Side-chain swaps in a nanobody designed against HisH

A helix-borne glutamate, met by arginines from the nanobody's CDR2, marked the modelled binding site on HisH, a subunit of bacterial imidazole glycerol phosphate synthase. All structures and binding effects described here were computed and would need confirmation by experiment.

Target sequence: MSSDKKALTAVLDYGMGNLFSVSKALEVSGHAVTMVSSGAPPEEATHLVLPGVGAFAQGMENLVERGFDRVILDWISSGRPFLGICLGMQLLFDESFEFGHYRGLGVFEGSVVGFDPMKGKVPHMGWNQIEKKREVEILKGLPDQFDAYFVHSFHVVAKKEPDIAGITDYQGKFTSIVASGPVFGVQFHPEKSQSAGLAILESFAKCQKGEK

Starting nanobody: QVQLVESGGALVQPGGSLRLSCAASGFTARILIMRWYRQAPGKEREWVAAIRIKSGRTTYEDSVKGRFTISRDDARNTVYLQMNSLKPEDTAVYYCAAYVVGTDPRTGRLYTYEHWGQGTQVTVSS

This is the structural model for those sequences.
Amino acid sequence: MSSDKKALTAVLDYGMGNLFSVSKALEVSGHAVTMVSSGAPPEEATHLVLPGVGAFAQGMENLVERGFDRVILDWISSGRPFLGICLGMQLLFDESFEFGHYRGLGVFEGSVVGFDPMKGKVPHMGWNQIEKKREVEILKGLPDQFDAYFVHSFHVVAKKEPDIAGITDYQGKFTSIVASGPVFGVQFHPEKSQSAGLAILESFAKCQKGEK
Amino acid sequence: QVQLVESGGALVQPGGSLRLSCAASGFTARILIMRWYRQAPGKEREWVAAIRIKSGRTTYEDSVKGRFTISRDDARNTVYLQMNSLKPEDTAVYYCAAYVVGTDPRTGRLYTYEHWGQGTQVTVSS
């Protein structure tokens, strides 16, 4: 068998949104995709994706119900590549103030807060620019500024500057990409962001297990 | 604050059955989801099953589907794990955990937290 293997990517299906587009985008981007609806991914899985749309509290309840909260934390602690998309990025944070005060997974320090409807339209919906704040593996080959598709009413506020890999301007600057080692989060939808989105998923497929 | 006490762990032969109980007490906050976890020697704690208290909806880890059943008895504030067709690989300490929601009485804001039991030993061997 060749030493260059296709990423075997587990996608966590926790009942938050339609995952067809995410799965297809991953497949065309060099991933062999397996869907996981509860418990641990297959032992041979090399990459893990937490997608999703919808409310933070419901997302956390659904993760807990399917045993995914511990699975994600164990995966990340093992140093294997992880990508959170949209709601999946937000769930990585300590807490959210979306319709209450809820604990998240605590992978990244910071909070999830809403956009101000007095400052403009909510949700933030459509194409908007991302400014790279530093080079990370999933952004290799992309220009310093590129466009992606957003649809969200809440956004993360990352507490640690080194975690911020990309920012976007909508009612002020907010964090649109986080990264810490092989752990990534994107607020936009790479599966809906055409060539830039696919490039991110292709680069994610090439990420390797990191040091402990 | 919910207090959880597991019971029913025992030594059984392969192919045997056990029923574990998790009694919840110490009240006031609402339990949303009750879960069973297990931890085999030298391994990380792994999720086994969950039940959403209000709806009764259940979910299971793949290796226990069809053999284990999580259920509840609302009158006794107790959740059960019926374990059938037990295998040596099921040997572990079994923990129950509660995902709980509270409401701040001054603000009405919801908050969530998790509470764990102390565990009960299940050993499957000849």

Residues were numbered sequentially along each chain, without an antibody scheme. In the starting model that glutamate, target E65, formed salt bridges with binder R52 and R57. Binder I33 and Y99 lay against target E61 and V64 on the same helix, binder R35 paired with target D69, and CDR3 reached a target loop at H101 and Y102. Each design was made by swapping binder residues in the incumbent, the best design up to that point.

L32H/R52E/R57H ranked far lower than the starting design, and no reliable pose emerged. Binder L32 had rested on target E61, R52 had bridged E61 and E65 while hydrogen-bonding to N62, and R57 had paired with E65. A glutamate and a mostly neutral histidine probably suited this acidic helix poorly, although no swap was tested alone.

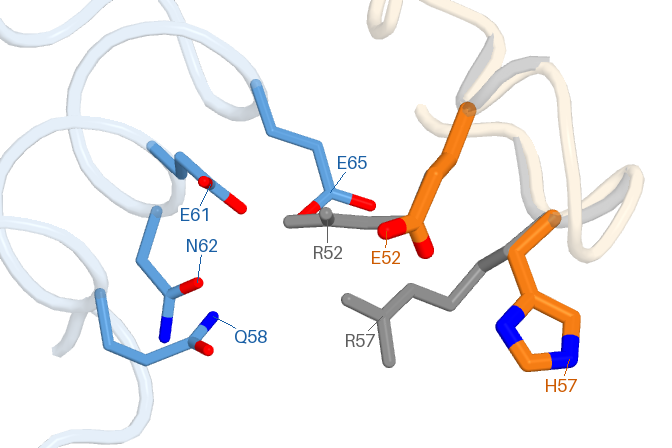
R52E/R57H laid onto the earlier pose near target Q58, E61, N62 and E65, with old side chains gray, new ones orange and target residues blue. Dashes in these pictures mark polar contacts in a single prediction; the text counts only contacts that most of the models share.

With T59E/Y99K/R109Y, predicted affinity decreased sharply. Binder T59 had hydrogen-bonded to the backbone of target E65, Y99 had covered E61 and V64, and R109 had only grazed F97, G100 and H101. The variant could not be placed with confidence, possibly because it set an acid beside target E65 and removed a ring from the helix surface.

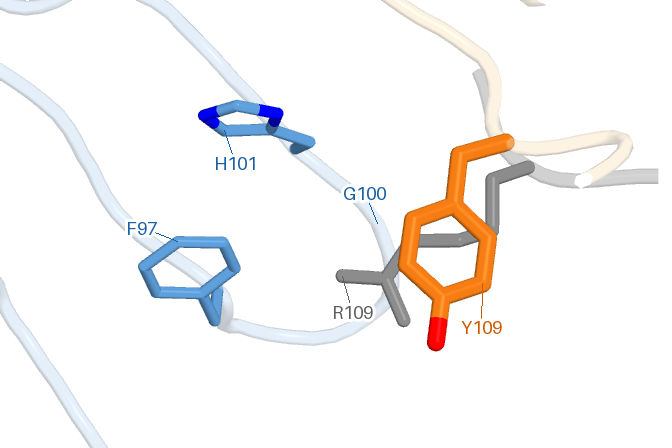
R109Y laid onto the earlier pose near target F97, G100 and H101.

V101T/E114D outperformed the starting design in silico and became the incumbent. Binder position 101 had no steady target contact before or after, and D114, like the longer glutamate, stayed near the negative charge of target D69. Elsewhere, binder Y37 gained a hydrogen bond to target D69, while binder R35 lost its bond to the backbone of target V64. The shorter acid may have eased repulsion, but the contacts did not clearly explain the gain.

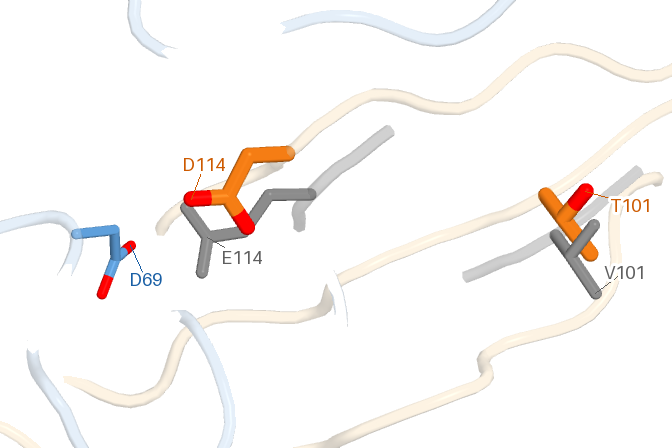
E114D and V101T, shown with target D69.

R109V/D114R ranked far worse than the new incumbent. An arginine at binder position 114 might have been expected to attract target D69, and binder R109 had made only glancing contact, yet the pose became uncertain. The earlier contacts did not account for this result.

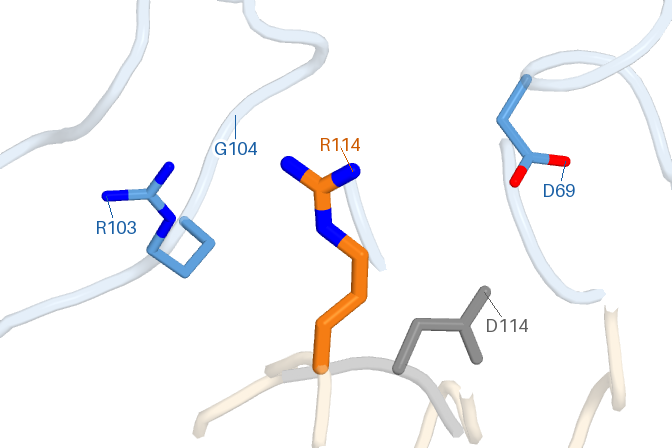
D114R with target D69, R103 and G104.

Predicted affinity decreased steeply for R52H/R57N/R109I, which had no dependable pose. Besides altering the peripheral R109, the swaps removed the CDR2 arginines that had paired with target E61 and E65. Histidine and asparagine are shorter and largely uncharged, so the lost attraction plausibly outweighed any relief of repulsion between binder R57 and target R66.

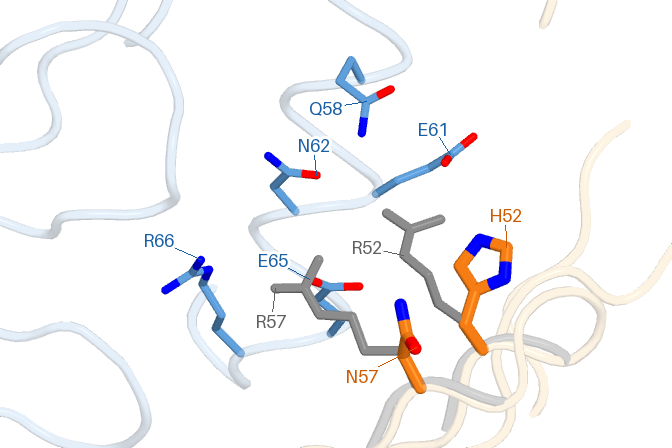
R52H/R57N laid onto the earlier pose near target E61, N62, E65 and R66.

L110V/T112I underperformed in silico. Binder L110 had lain against target Y102 and shared a backbone hydrogen bond with H101, whereas the smaller valine only brushed H101. Binder I112 kept the contact with target Y102 but, lacking a hydroxyl, lost threonine's hydrogen bond to the R103 backbone. Either loss could have loosened the modelled hold on this target loop.

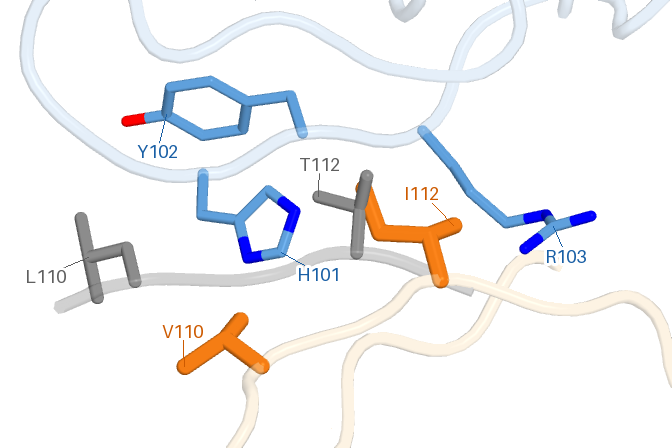
T112I and L110V with target H101, Y102 and R103.

R35W/A50H ranked far lower and yielded no trustworthy pose. Binder R35 had touched target V64 and formed a salt bridge with D69, while the small binder A50 had sat against target E65. Tryptophan could not supply the charge, and either new ring may have crowded the helix.

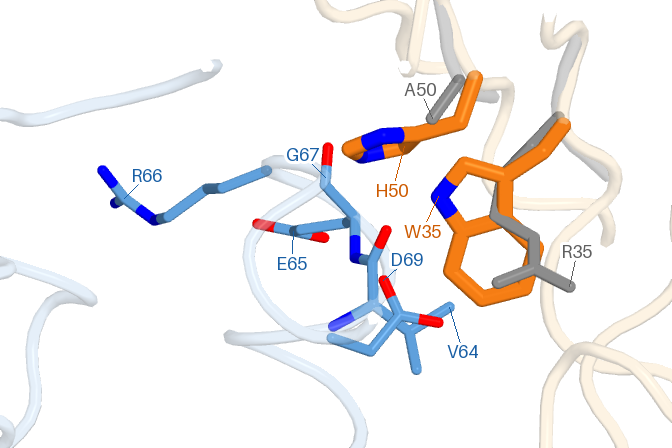
R35W/A50H laid onto the earlier pose near target V64, E65 and D69.

R109L/T112F also underperformed in silico by a wide margin, leaving its placement unresolved. Phenylalanine added bulk where binder T112 had met target Y102 and removed the hydroxyl that bonded to the R103 backbone. This may have contributed, but its effect could not be separated from the loss of binder R109.

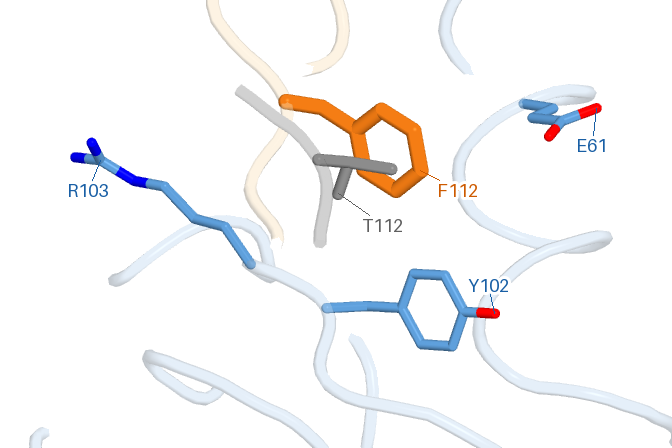
T112F with target E61, Y102 and R103.

For I33W/Y99F, predicted affinity decreased greatly, and the model did not settle on a pose. Binder I33 had fitted against target E61, V64 and E65, with binder Y99 on the same patch. Tryptophan was perhaps too large for that space, though the missing tyrosine hydroxyl could also have mattered.

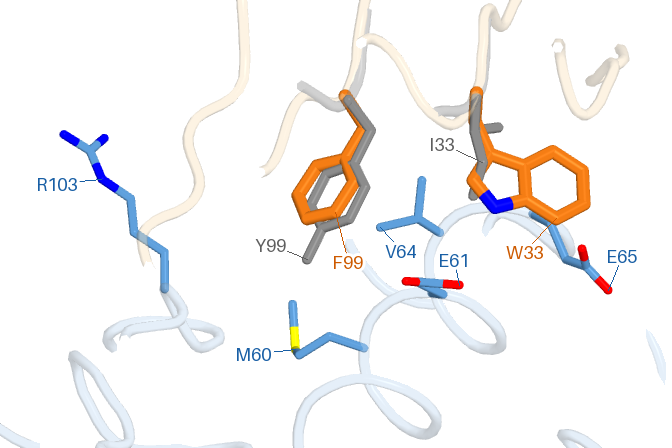
I33W/Y99F laid onto the earlier pose near target M60, E61, V64 and E65.

A50N/R109M/Y111V ranked far worse, again without a reliable pose. Asparagine enlarged the binder side chain facing target E65, and valine removed a ring that had leaned on target H101. Every design replacing binder R109 had now ranked far lower, hinting at a role beyond its light contacts, but each had carried other swaps.

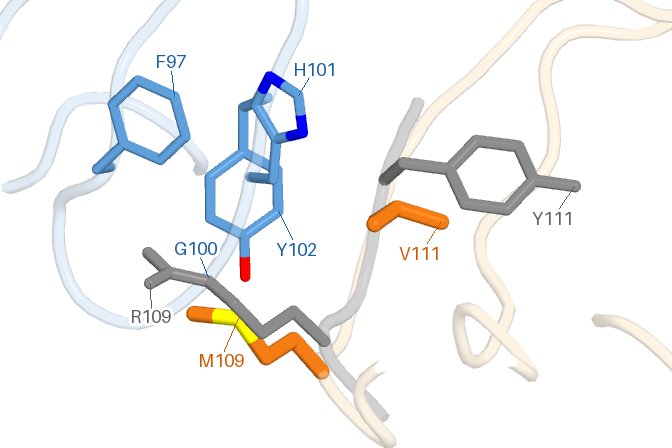
R109M and Y111V with target F97, G100, H101 and Y102.

Predicted affinity increased with K54E/T103I/T112I, and all three swaps were carried forward. Binder position 54 remained without steady contact, and I103 just reached target H101. Binder I112 gave up threonine's packing on target Y102 and its bond to R103, which it now merely skimmed. Meanwhile binder L110 traded its backbone hydrogen bond with target H101 for one to R103 and packed against H101, and binder Y99 gained contact with target M60. Because T112I had also appeared in a lower-ranked design, the gain seemed to reflect a resettling of CDR3 under the combined swaps.

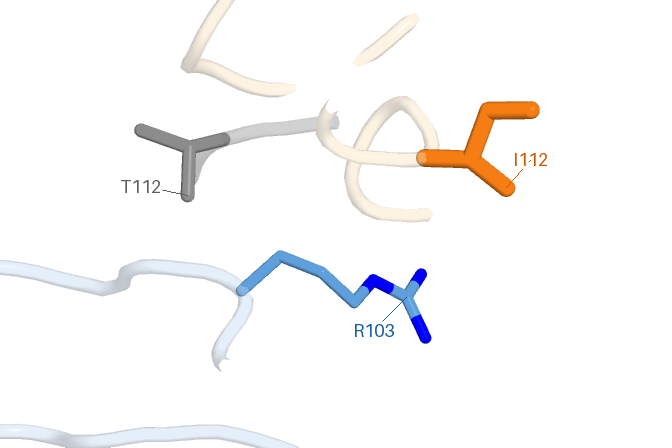
T112I near target R103, with the old binder laid onto the new pose.

L110P/Y113A ranked far lower than this incumbent, in which binder Y113 lay across target M60, V64, D69, R103 and L105. Alanine kept none of those contacts. Binder P110 exchanged leucine's contacts along target H101 to R103 for packing on G100 and a backbone bond with H101. Hydrogen bonds from binder R52 to target N62 and from binder Y111 to target R103 also disappeared, and new packing by binder L32 and I112 apparently did not compensate.

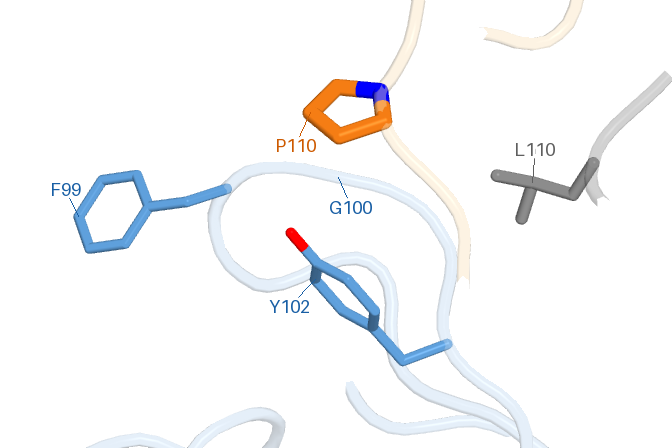
L110P near target F99, G100 and Y102, with the old binder laid onto the new pose.

T101K/L110K/Y113W underperformed heavily in silico. Binder K101 lost threonine's contact with target Y102, K110 scarcely reached H101, and W113 retained only R103 among tyrosine's partners. The backbone bond from binder Y111 to target R103 was lost as well. The lysines may have been unfavorable near that arginine, and tryptophan may have fitted poorly between helix and loop.

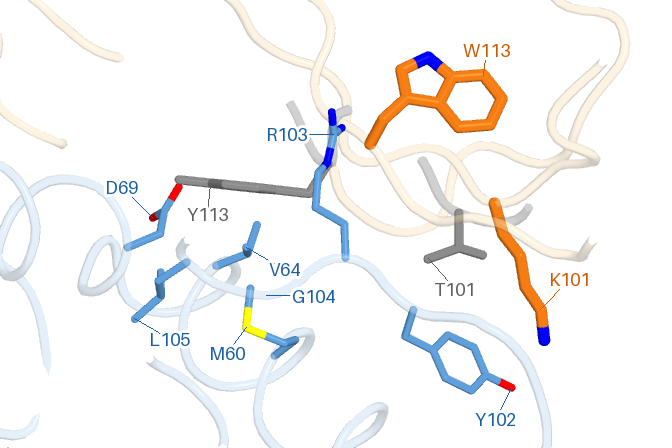
Y113W and T101K with target M60, V64, D69, Y102, R103 and L105.

L32R/Y111S ranked higher and became the incumbent. Binder L32 had by then made only slight contact with target E61, whereas arginine formed a salt bridge with it. Binder S111 preserved the hydrogen bond to target R103, which used the main chain and needed no ring. Binder R35 regained its bond to the target V64 backbone, and binder Y113 replaced Y37 in hydrogen-bonding to target D69. Better charge pairing with the acidic helix was a likely contributor, although neither swap was isolated.

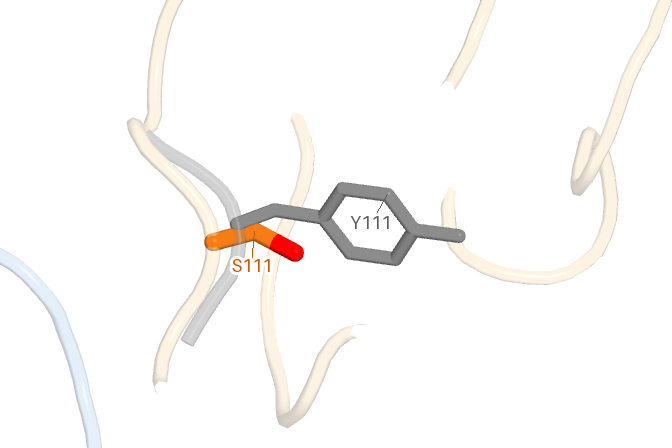
Y111S, with no target residue close enough to be drawn.

Y99M/D114F brought a large decrease in predicted affinity and an uncertain pose. Binder Y99 had covered target M60, E61 and V64, a surface that flexible methionine may have matched less well. Phenylalanine removed the like charge near target D69, but, as with D114R, a design lacking the acid fared much worse.

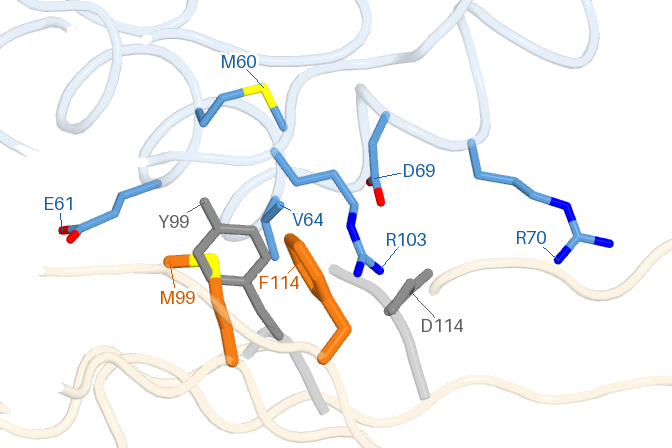
Y99M and D114F with target M60, E61, V64, D69 and R70.

G102N/Y113Q ranked far worse. Neither new side chain held a steady contact, whereas binder G102 had grazed target H101 and binder Y113 had hydrogen-bonded to target D69 while resting on M60 and R103 to L105. Binder T101 and L110 also lost contacts with the target loop. Glutamine probably could not replace the ring's broad surface, and losing glycine may have restricted the CDR3 backbone.

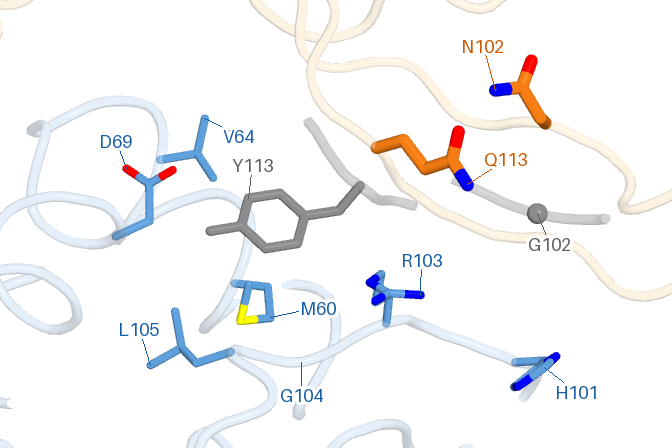
Y113Q and G102N with target M60, D69, H101, R103 and L105.

R32L/Y99F/L110P strongly underperformed in silico and could not be positioned reliably. The swaps removed the charge paired with target E61, the hydroxyl of the ring facing M60 and V64, and the leucine lying along H101 to R103. Proline also constrains the backbone and lacks an amide hydrogen, so several causes were plausible.

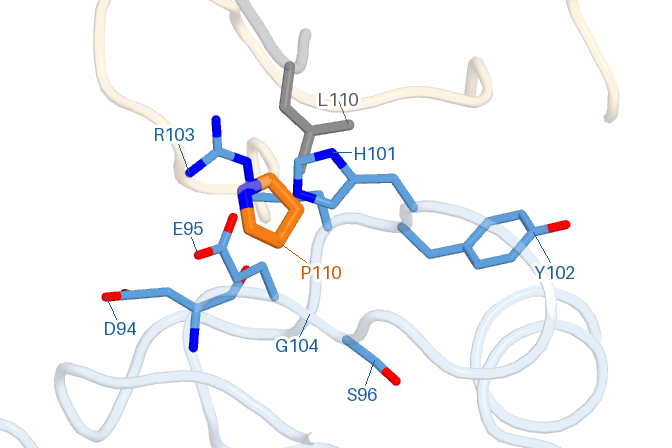
L110P laid onto the earlier pose near target E95, H101, Y102 and R103.

The best design overall carried L32R/K54E/V101T/T103I/Y111S/T112I/E114D. It ranked far better than the start and had a confidently predicted interface.

Final sequence: QVQLVESGGALVQPGGSLRLSCAASGFTARIRIMRWYRQAPGKEREWVAAIRIESGRTTYEDSVKGRFTISRDDARNTVYLQMNSLKPEDTAVYYCAAYVTGIDPRTGRLSIYDHWGQGTQVTVSS

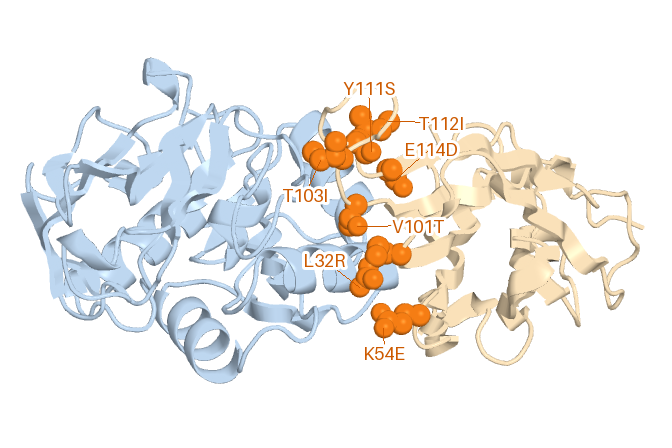
The final complex, with the target pale blue, the binder pale orange and side chains that differ from the start as orange spheres.

Against this target, the predictions favored arginines facing the helical acids: binder R32 at target E61, R52 at E61 and E65, R57 at E65, and R35 at D69. Around them, the best design kept compact binder residues at I33 and A50, a hydroxyl at T59, and aromatic rings at Y37, W47 and Y99. In CDR3 the predictions favored leucine at 110 along the target loop, main-chain hydrogen bonds from 110 and 111 to target R103, and tyrosine at 113 spanning helix and loop. They argued against removing the arginines, enlarging binder positions 33 or 50, or replacing Y99, L110 or Y113. Keeping binder R109 and an acid at 114 also appeared preferable, for reasons the contacts left unclear. Since every design combined swaps, these preferences for individual positions remained inferences.